# Reading the interface of a minibinder for an AIG2-like protein

The target is a gamma-glutamylcyclotransferase AIG2-like domain-containing protein from Bacillota, or possibly one domain of it: MLKKVFVYGSLRTDMFNYEKYLKDQVLESIQAKIKGNLFHIENKGYPAIFDGNSEIMGEVFTFKDFSKSIQTLDDMENFNPESPESSEYIRLRTTAYLSNGHTEEVYYYHYNPKASLNADDQLISVDSGDWLEYMLQTVE

The starting design is a 70-residue minibinder: EKPLTKREKILMMAYIIYFIRAYGENEAAIAIFERLKNEDISREQLERFVEEAGKHPEFREYMRRVLKKR

A model of the two together, with the target as the first chain:
Amino acid sequence: MLKKVFVYGSLRTDMFNYEKYLKDQVLESIQAKIKGNLFHIENKGYPAIFDGNSEIMGEVFTFKDFSKSIQTLDDMENFNPESPESSEYIRLRTTAYLSNGHTEEVYYYHYNPKASLNADDQLISVDSGDWLEYMLQTVE
Amino acid sequence: EKPLTKREKILMMAYIIYFIRAYGENEAAIAIFERLKNEDISREQLERFVEEAGKHPEFREYMRRVLKKR
């Protein structure tokens, strides 16, 4: 069973939702990249990953209690394992390319374009693949 | 309650810019943007300012969402 999660939005270290929800559960964080295409959901204020060949920047977390932590993340991402087709995001597996040069299999949350919750989303491409950098650069 | 860090303030300001692009300007969004720009406010103060935006339910709902998710 995988016990690592790739995060790419406001759950990254030193951000307010990491501080609020994850800080006490994260044992280790390492910079990483995964493959995909990254978007910003303008009307919602958070990122979305689609299938693709670009690089997406983020962090891989290891947890003290994975079972507890993954339930917290599933709730935050609005993923229901019993009804993935209707979920806002779907927890999937991918290969993360770690900054130490190694690769690992990780979970991440993939945008579900079939969810009715997402039908009217206004998506903007984040060409750099780095959502946090993209948001921080907007204020200039 | 500790103030938001510089990076957190910029992220909150970016959220407001994207709100304005998606939904248009309103006086609450502008006022909170100016507070973030000019003051050292905490997350709790920001949440209070958001709740006081009663005339602007779309802005309040948007800010509640970004403050509670991701």

The site includes a largely hydrophobic patch formed by target F16, W131 and M135, and a more polar stretch from H40 to Y46. Binder helix 1 lies across both, with further contacts from helices 3 and 4 and the tail. All structures and outcomes here are computed predictions, untested by experiment.

Each step mutates the template, the best design so far. Mutated residues belong to the binder, and the residues they contact belong to the target.

## Step 1: I10Y+Y15D

In helix 1, I10 rests against L136 and V139, and Y15 against F16, G45, W131 and M135. What does I10Y+Y15D do?

Predicted binding is greatly reduced, and no reliable pose emerges. Placing aspartate in a hydrophobic patch is a plausible cause, though the mutations are not separated.

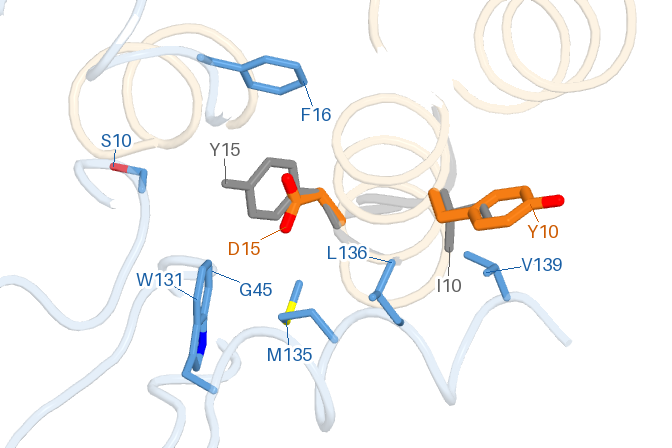
I10Y+Y15D, with old side chains gray, new ones orange, and target residues including F16, W131 and V139 blue. Each close-up shows one of several predicted models, with close polar atoms joined by dashes; the text follows the consensus of the predictions, so the two can differ.

## Step 2: Y15M+I17W

Y15 sits in that patch, while I17 touches T138 and V139. How does Y15M+I17W fare?

It is predicted to bind far more weakly, with its placement uncertain. Methionine may be a poor substitute for the ring, or tryptophan may be too bulky.

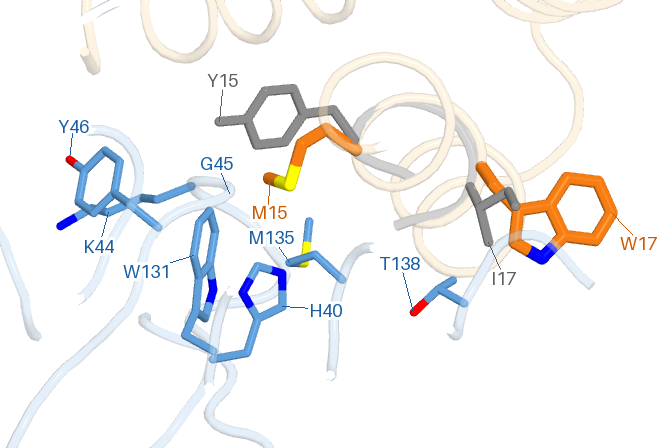
Y15M+I17W laid onto the template's pose, near target G45, W131, M135 and T138.

## Step 3: K68L

In the tail, K68 only grazes N17, Y21 and M76. Does K68L matter?

Predicted binding is reduced. There is no dependable pose, and lysine's sparse contacts do not explain the loss.

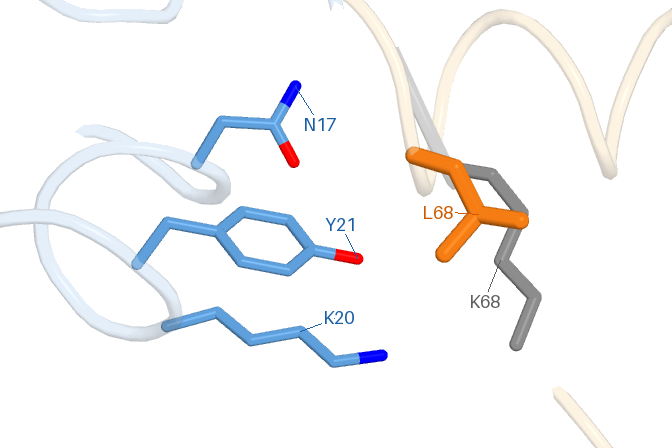
K68L beside target N17, K20 and Y21.

## Step 4: A22Y+R65D

A22 in helix 1 meets E42 and N43, and R65 in helix 4 leans on Y46. What follows from A22Y+R65D?

Predicted binding falls sharply, leaving the pose unresolved. Tyrosine may crowd the target loop, or the short, acidic aspartate may fail to replace arginine against Y46.

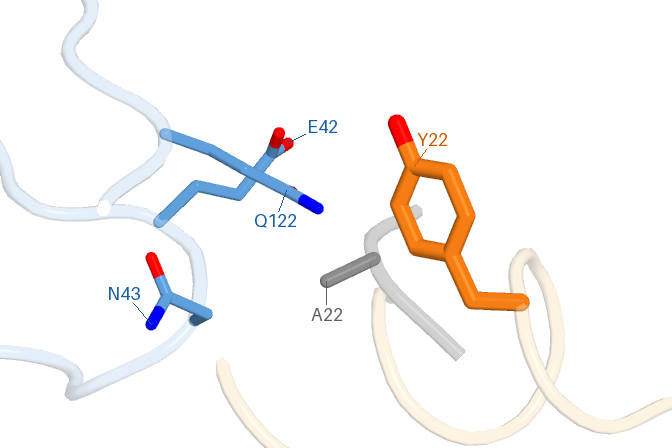
A22Y laid onto the template's pose, near target E42, N43 and Q122.

## Step 5: R7M+R65K

R7 in helix 1 lies against target M15, and R65 against Y46. What happens with R7M+R65K?

The variant is predicted to bind more weakly and cannot be placed reliably. Either arginine could matter, since one mutation removes a charge and the other changes the charged group's shape.

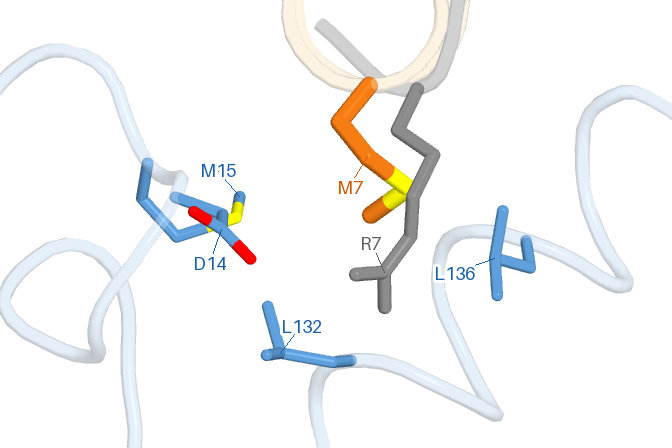
R7M among target D14, M15, L132 and L136.

## Step 6: Y15L+K69Y

Y15 occupies the hydrophobic patch. Tail residue K69 touches Y46, forms a salt bridge with E88 and hydrogen-bonds through its backbone to N17. What does Y15L+K69Y bring?

Predicted binding is much reduced, with no trustworthy pose. Every variant lacking an aromatic residue at binder position 15 fares badly, which suggests the ring matters, although each carries a second mutation.

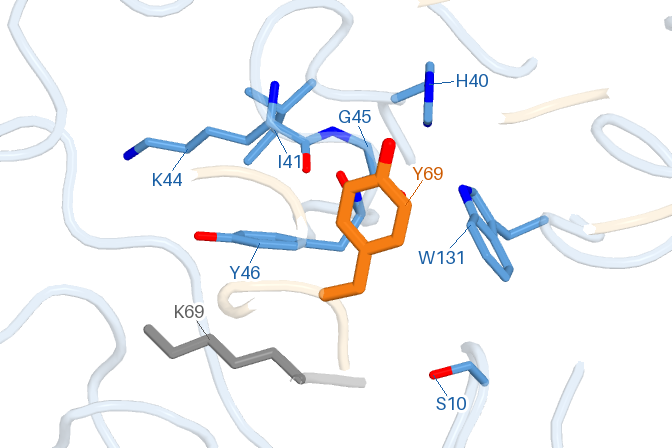
K69Y laid onto the template's pose, with target S10, K44 and Y46.

## Step 7: I10K+K68R

I10 contacts L136 and V139, while K68 skims N17, Y21 and M76. How does I10K+K68R compare?

It is predicted to bind far more tightly and becomes the template. K10 keeps only V139, R68 remains peripheral, and binder R70 loses a backbone hydrogen bond to target L11. These contacts do not explain the gain, and neither mutation can be credited alone.

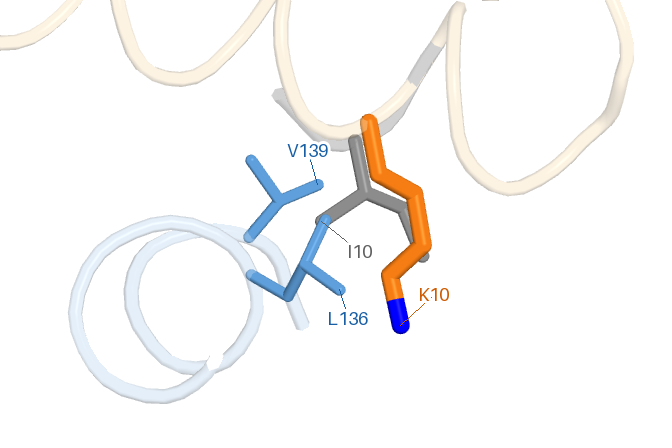
I10K beside target L136 and V139.

## Step 8: Y18H

In helix 1, Y18 nestles among H40, E42, I124, Y134, M135 and T138, hydrogen-bonding to Y134. What is the effect of Y18H?

Predicted binding is greatly improved, and the mutation is carried forward. H18 gives up I124 and the bond to Y134, but keeps the other packing and hydrogen-bonds to E42 and T138. A smaller ring with two polar nitrogens probably suits this partly polar pocket better.

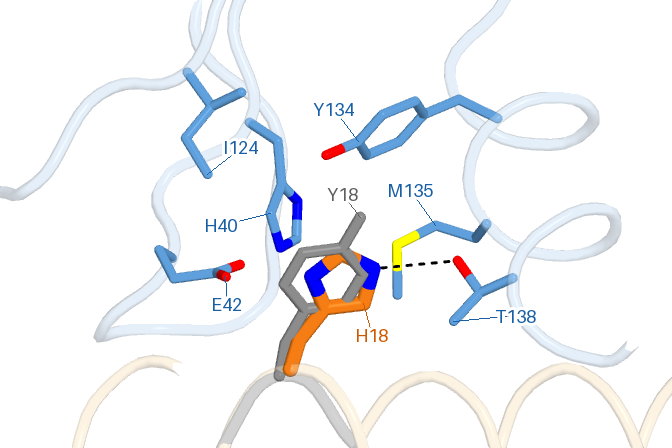
Y18H among target H40, E42, Y134 and T138.

## Step 9: K69R+R70H

K69 now only brushes N17 and M76, while the terminal R70 forms salt bridges with E77 and E88. What does K69R+R70H do?

Predicted binding is essentially unchanged, so the template stays. R69 pairs with E88 and packs against Y46 and M76, H70 hydrogen-bonds to E77, and both backbones bond to S10. A flexible tail may simply trade one arrangement for a comparable one.

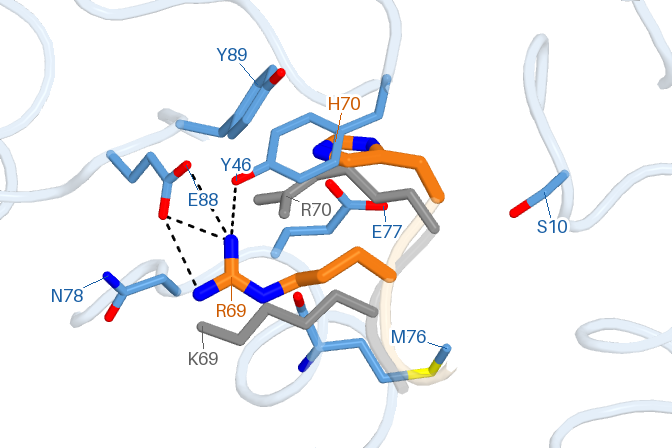
K69R+R70H with target S10, Y46, E77 and E88.

## Step 10: R68E

R68 makes only glancing contact with N17, Y21 and M76. What if R68E reverses its charge?

The variant is predicted to bind about as well and is not kept. The E68 backbone hydrogen-bonds to Y21, while binder E8 loses its bond to F16, L11 leaves W131, and Y15 leaves G45. Positive charge seems unnecessary at position 68.

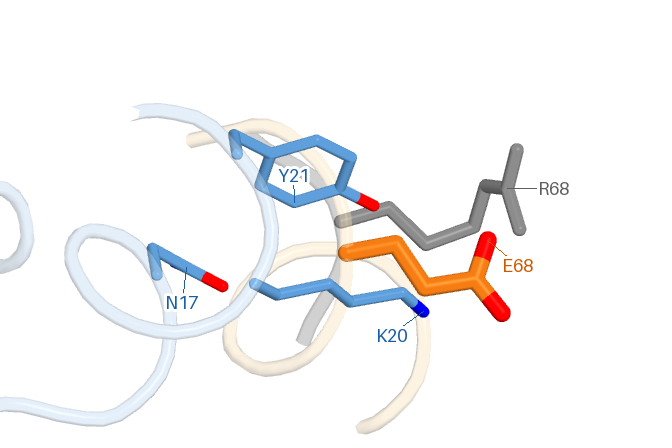
R68E near target N17, K20 and Y21.

## Step 11: R21H

R21 in helix 1 scarcely reaches E42 and T138. How does R21H fare?

Predicted binding holds level, and the template stands. H21 packs against and hydrogen-bonds to E42. Binder K69 gains contacts with S10 and Y46, while Y15 loses G45. At this edge, a new hydrogen bond may merely replace one to water.

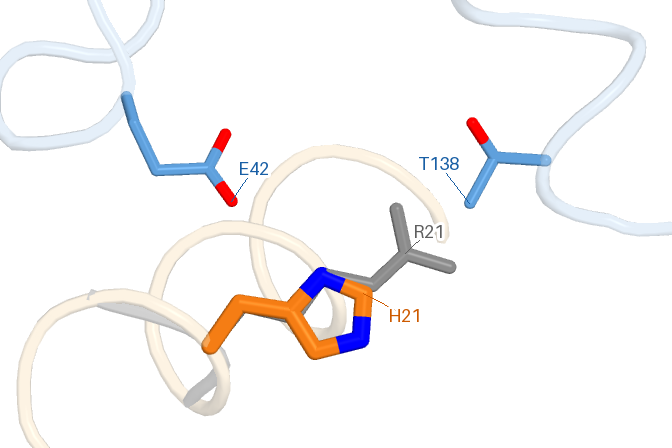
R21H beside target E42 and T138.

## Step 12: R68Y

R68 still sits at the fringe of N17, Y21 and M76. What comes of R68Y?

There is little change in predicted binding, so arginine stays. Y68 lies against Y21 and M76 and hydrogen-bonds to D75, and binder R7 gains a salt bridge with E133. The cost of ordering the tail may offset these additions.

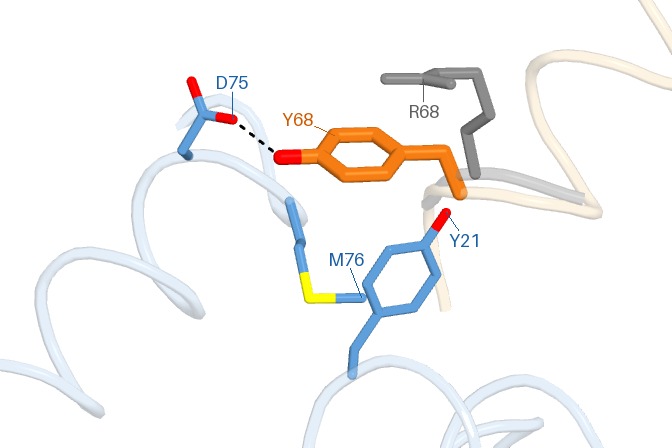
R68Y with target Y21, D75 and M76.

## Step 13: Y15F+I17M

Y15 contacts F16, G45, W131 and M135, and I17 rests on T138. What does Y15F+I17M do?

This pair is predicted to bind more weakly. M17 keeps T138, and F15 loses only G45, a contact shed without penalty in steps 10 and 11. The missing hydroxyl or methionine's greater flexibility could be responsible, but the contacts do not settle it.

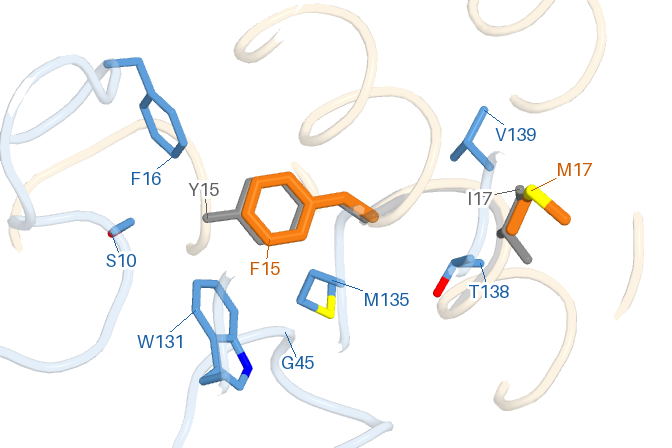
Y15F+I17M with target F16, G45, W131 and T138.

## Step 14: L11E

Binder L11 in helix 1 is surrounded by F16, W131, L132 and M135. What happens with L11E?

Predicted binding is about the same, and leucine is retained. E11 touches M15 and F16 and hydrogen-bonds to the F16 backbone, while binder E8 loses its own bond there and nearby packing shifts. The new arrangement may compensate for the lost hydrophobic contacts.

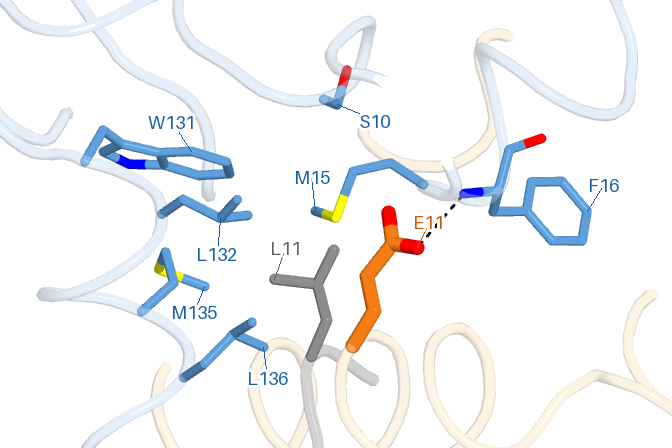
L11E among target M15, F16, W131 and M135.

## Step 15: Y62Q+L67Y

In helix 4, Y62 covers N43, K44 and G45, and L67 touches F16. How does Y62Q+L67Y compare?

Predicted binding drops steeply. Y67 still meets F16, but Q62 hardly reaches the target loop, and binder L11 and M13 lose some packing. Removing the broad ring at position 62 is a likely cause, though added bulk at 67 may contribute.

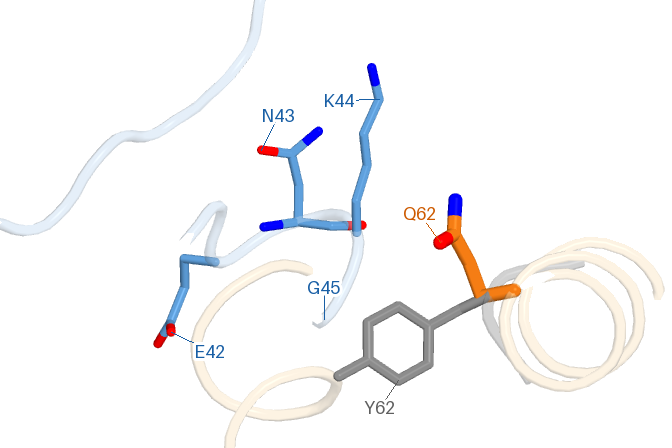
Y62Q beside target N43, K44 and G45.

## Step 16: M12A+R43L

M12 in helix 1 and R43 in helix 3 both press on F16. R43 also hydrogen-bonds to N17 and the F16 backbone, and lies against the positively charged K20. What does M12A+R43L do?

Predicted binding is improved, and both mutations enter the template. A12 all but lets go of F16, while L43 packs against it without the hydrogen bonds. Binder R7 gains L136, L11 gains M15, and Y15 loses G45. Relief of repulsion from K20 may help, as may extra room around F16, but the two effects are not separated.

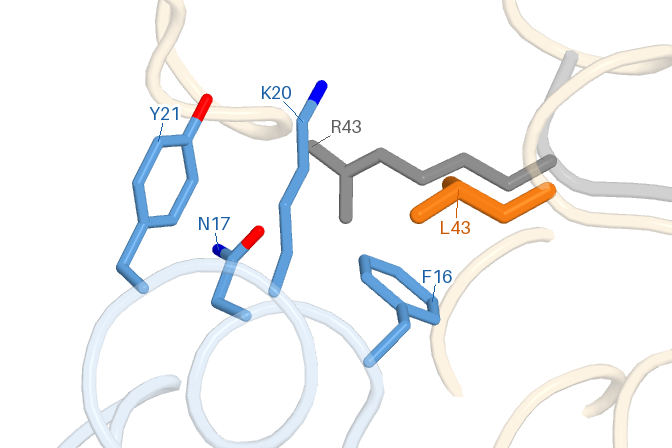
R43L near target F16, N17 and K20.

## Step 17: E8R

E8 in helix 1 touches M15 and F16 and hydrogen-bonds to the F16 backbone. What follows from E8R?

The variant is predicted to bind more weakly and is dropped. R8 gains a salt bridge with E19 and bonds to the D14 backbone instead of F16. Binder K10 loses V139, and L11 loses W131 and L132. Arginine cannot accept a backbone hydrogen bond as glutamate can, and may shift the helix.

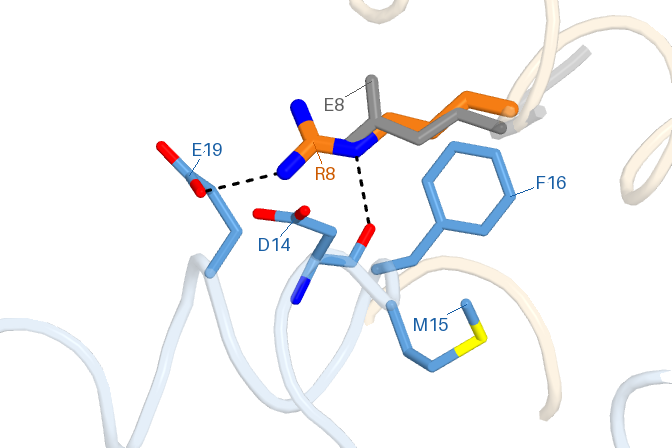
E8R with target D14, M15, F16 and E19.

## What this target wants from a binder

The best design carries I10K+M12A+Y18H+R43L+K68R and is predicted to bind far more tightly than the start, with a confidently modelled interface: EKPLTKREKKLAMAYIIHFIRAYGENEAAIAIFERLKNEDISLEQLERFVEEAGKHPEFREYMRRVLRKR

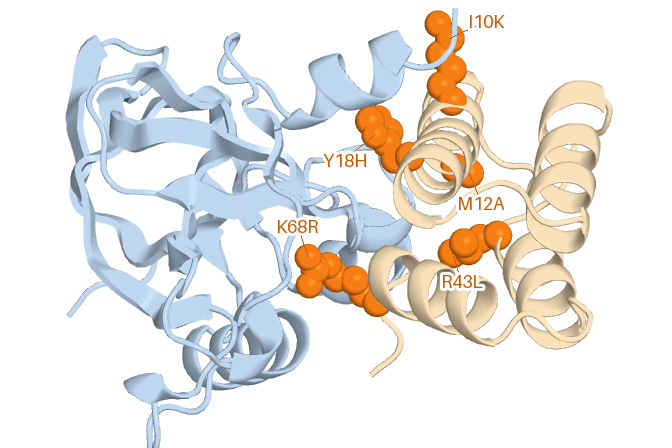
The final complex, with the target pale blue, the binder pale orange and side chains that differ from the start as orange spheres.

The predictions favor an interface built on binder helix 1, with tyrosine at 15 against target F16, W131 and M135, and histidine at 18 bonding to target E42 and T138. Glutamate at 8, which bonds to the target's F16 backbone, is preferred over arginine. The preferences at 8 and 18 rest on single mutations, whereas that at 15 rests on pairs.

Paired mutations also support keeping isoleucine at 17, a small residue at 22, arginines at 7 and 65, and tyrosine at 62 over the target loop, along with leucine at 67. They favor lysine at 10 with arginine at 68, and alanine at 12 with an uncharged leucine at 43, near target F16 and K20.

The predictions argue against removing the rings at 15 and 62, adding bulk at 17 or 22, and placing leucine at 68. Position 11 tolerates glutamate, and extra contacts from position 21 or the tail bring no predicted gain.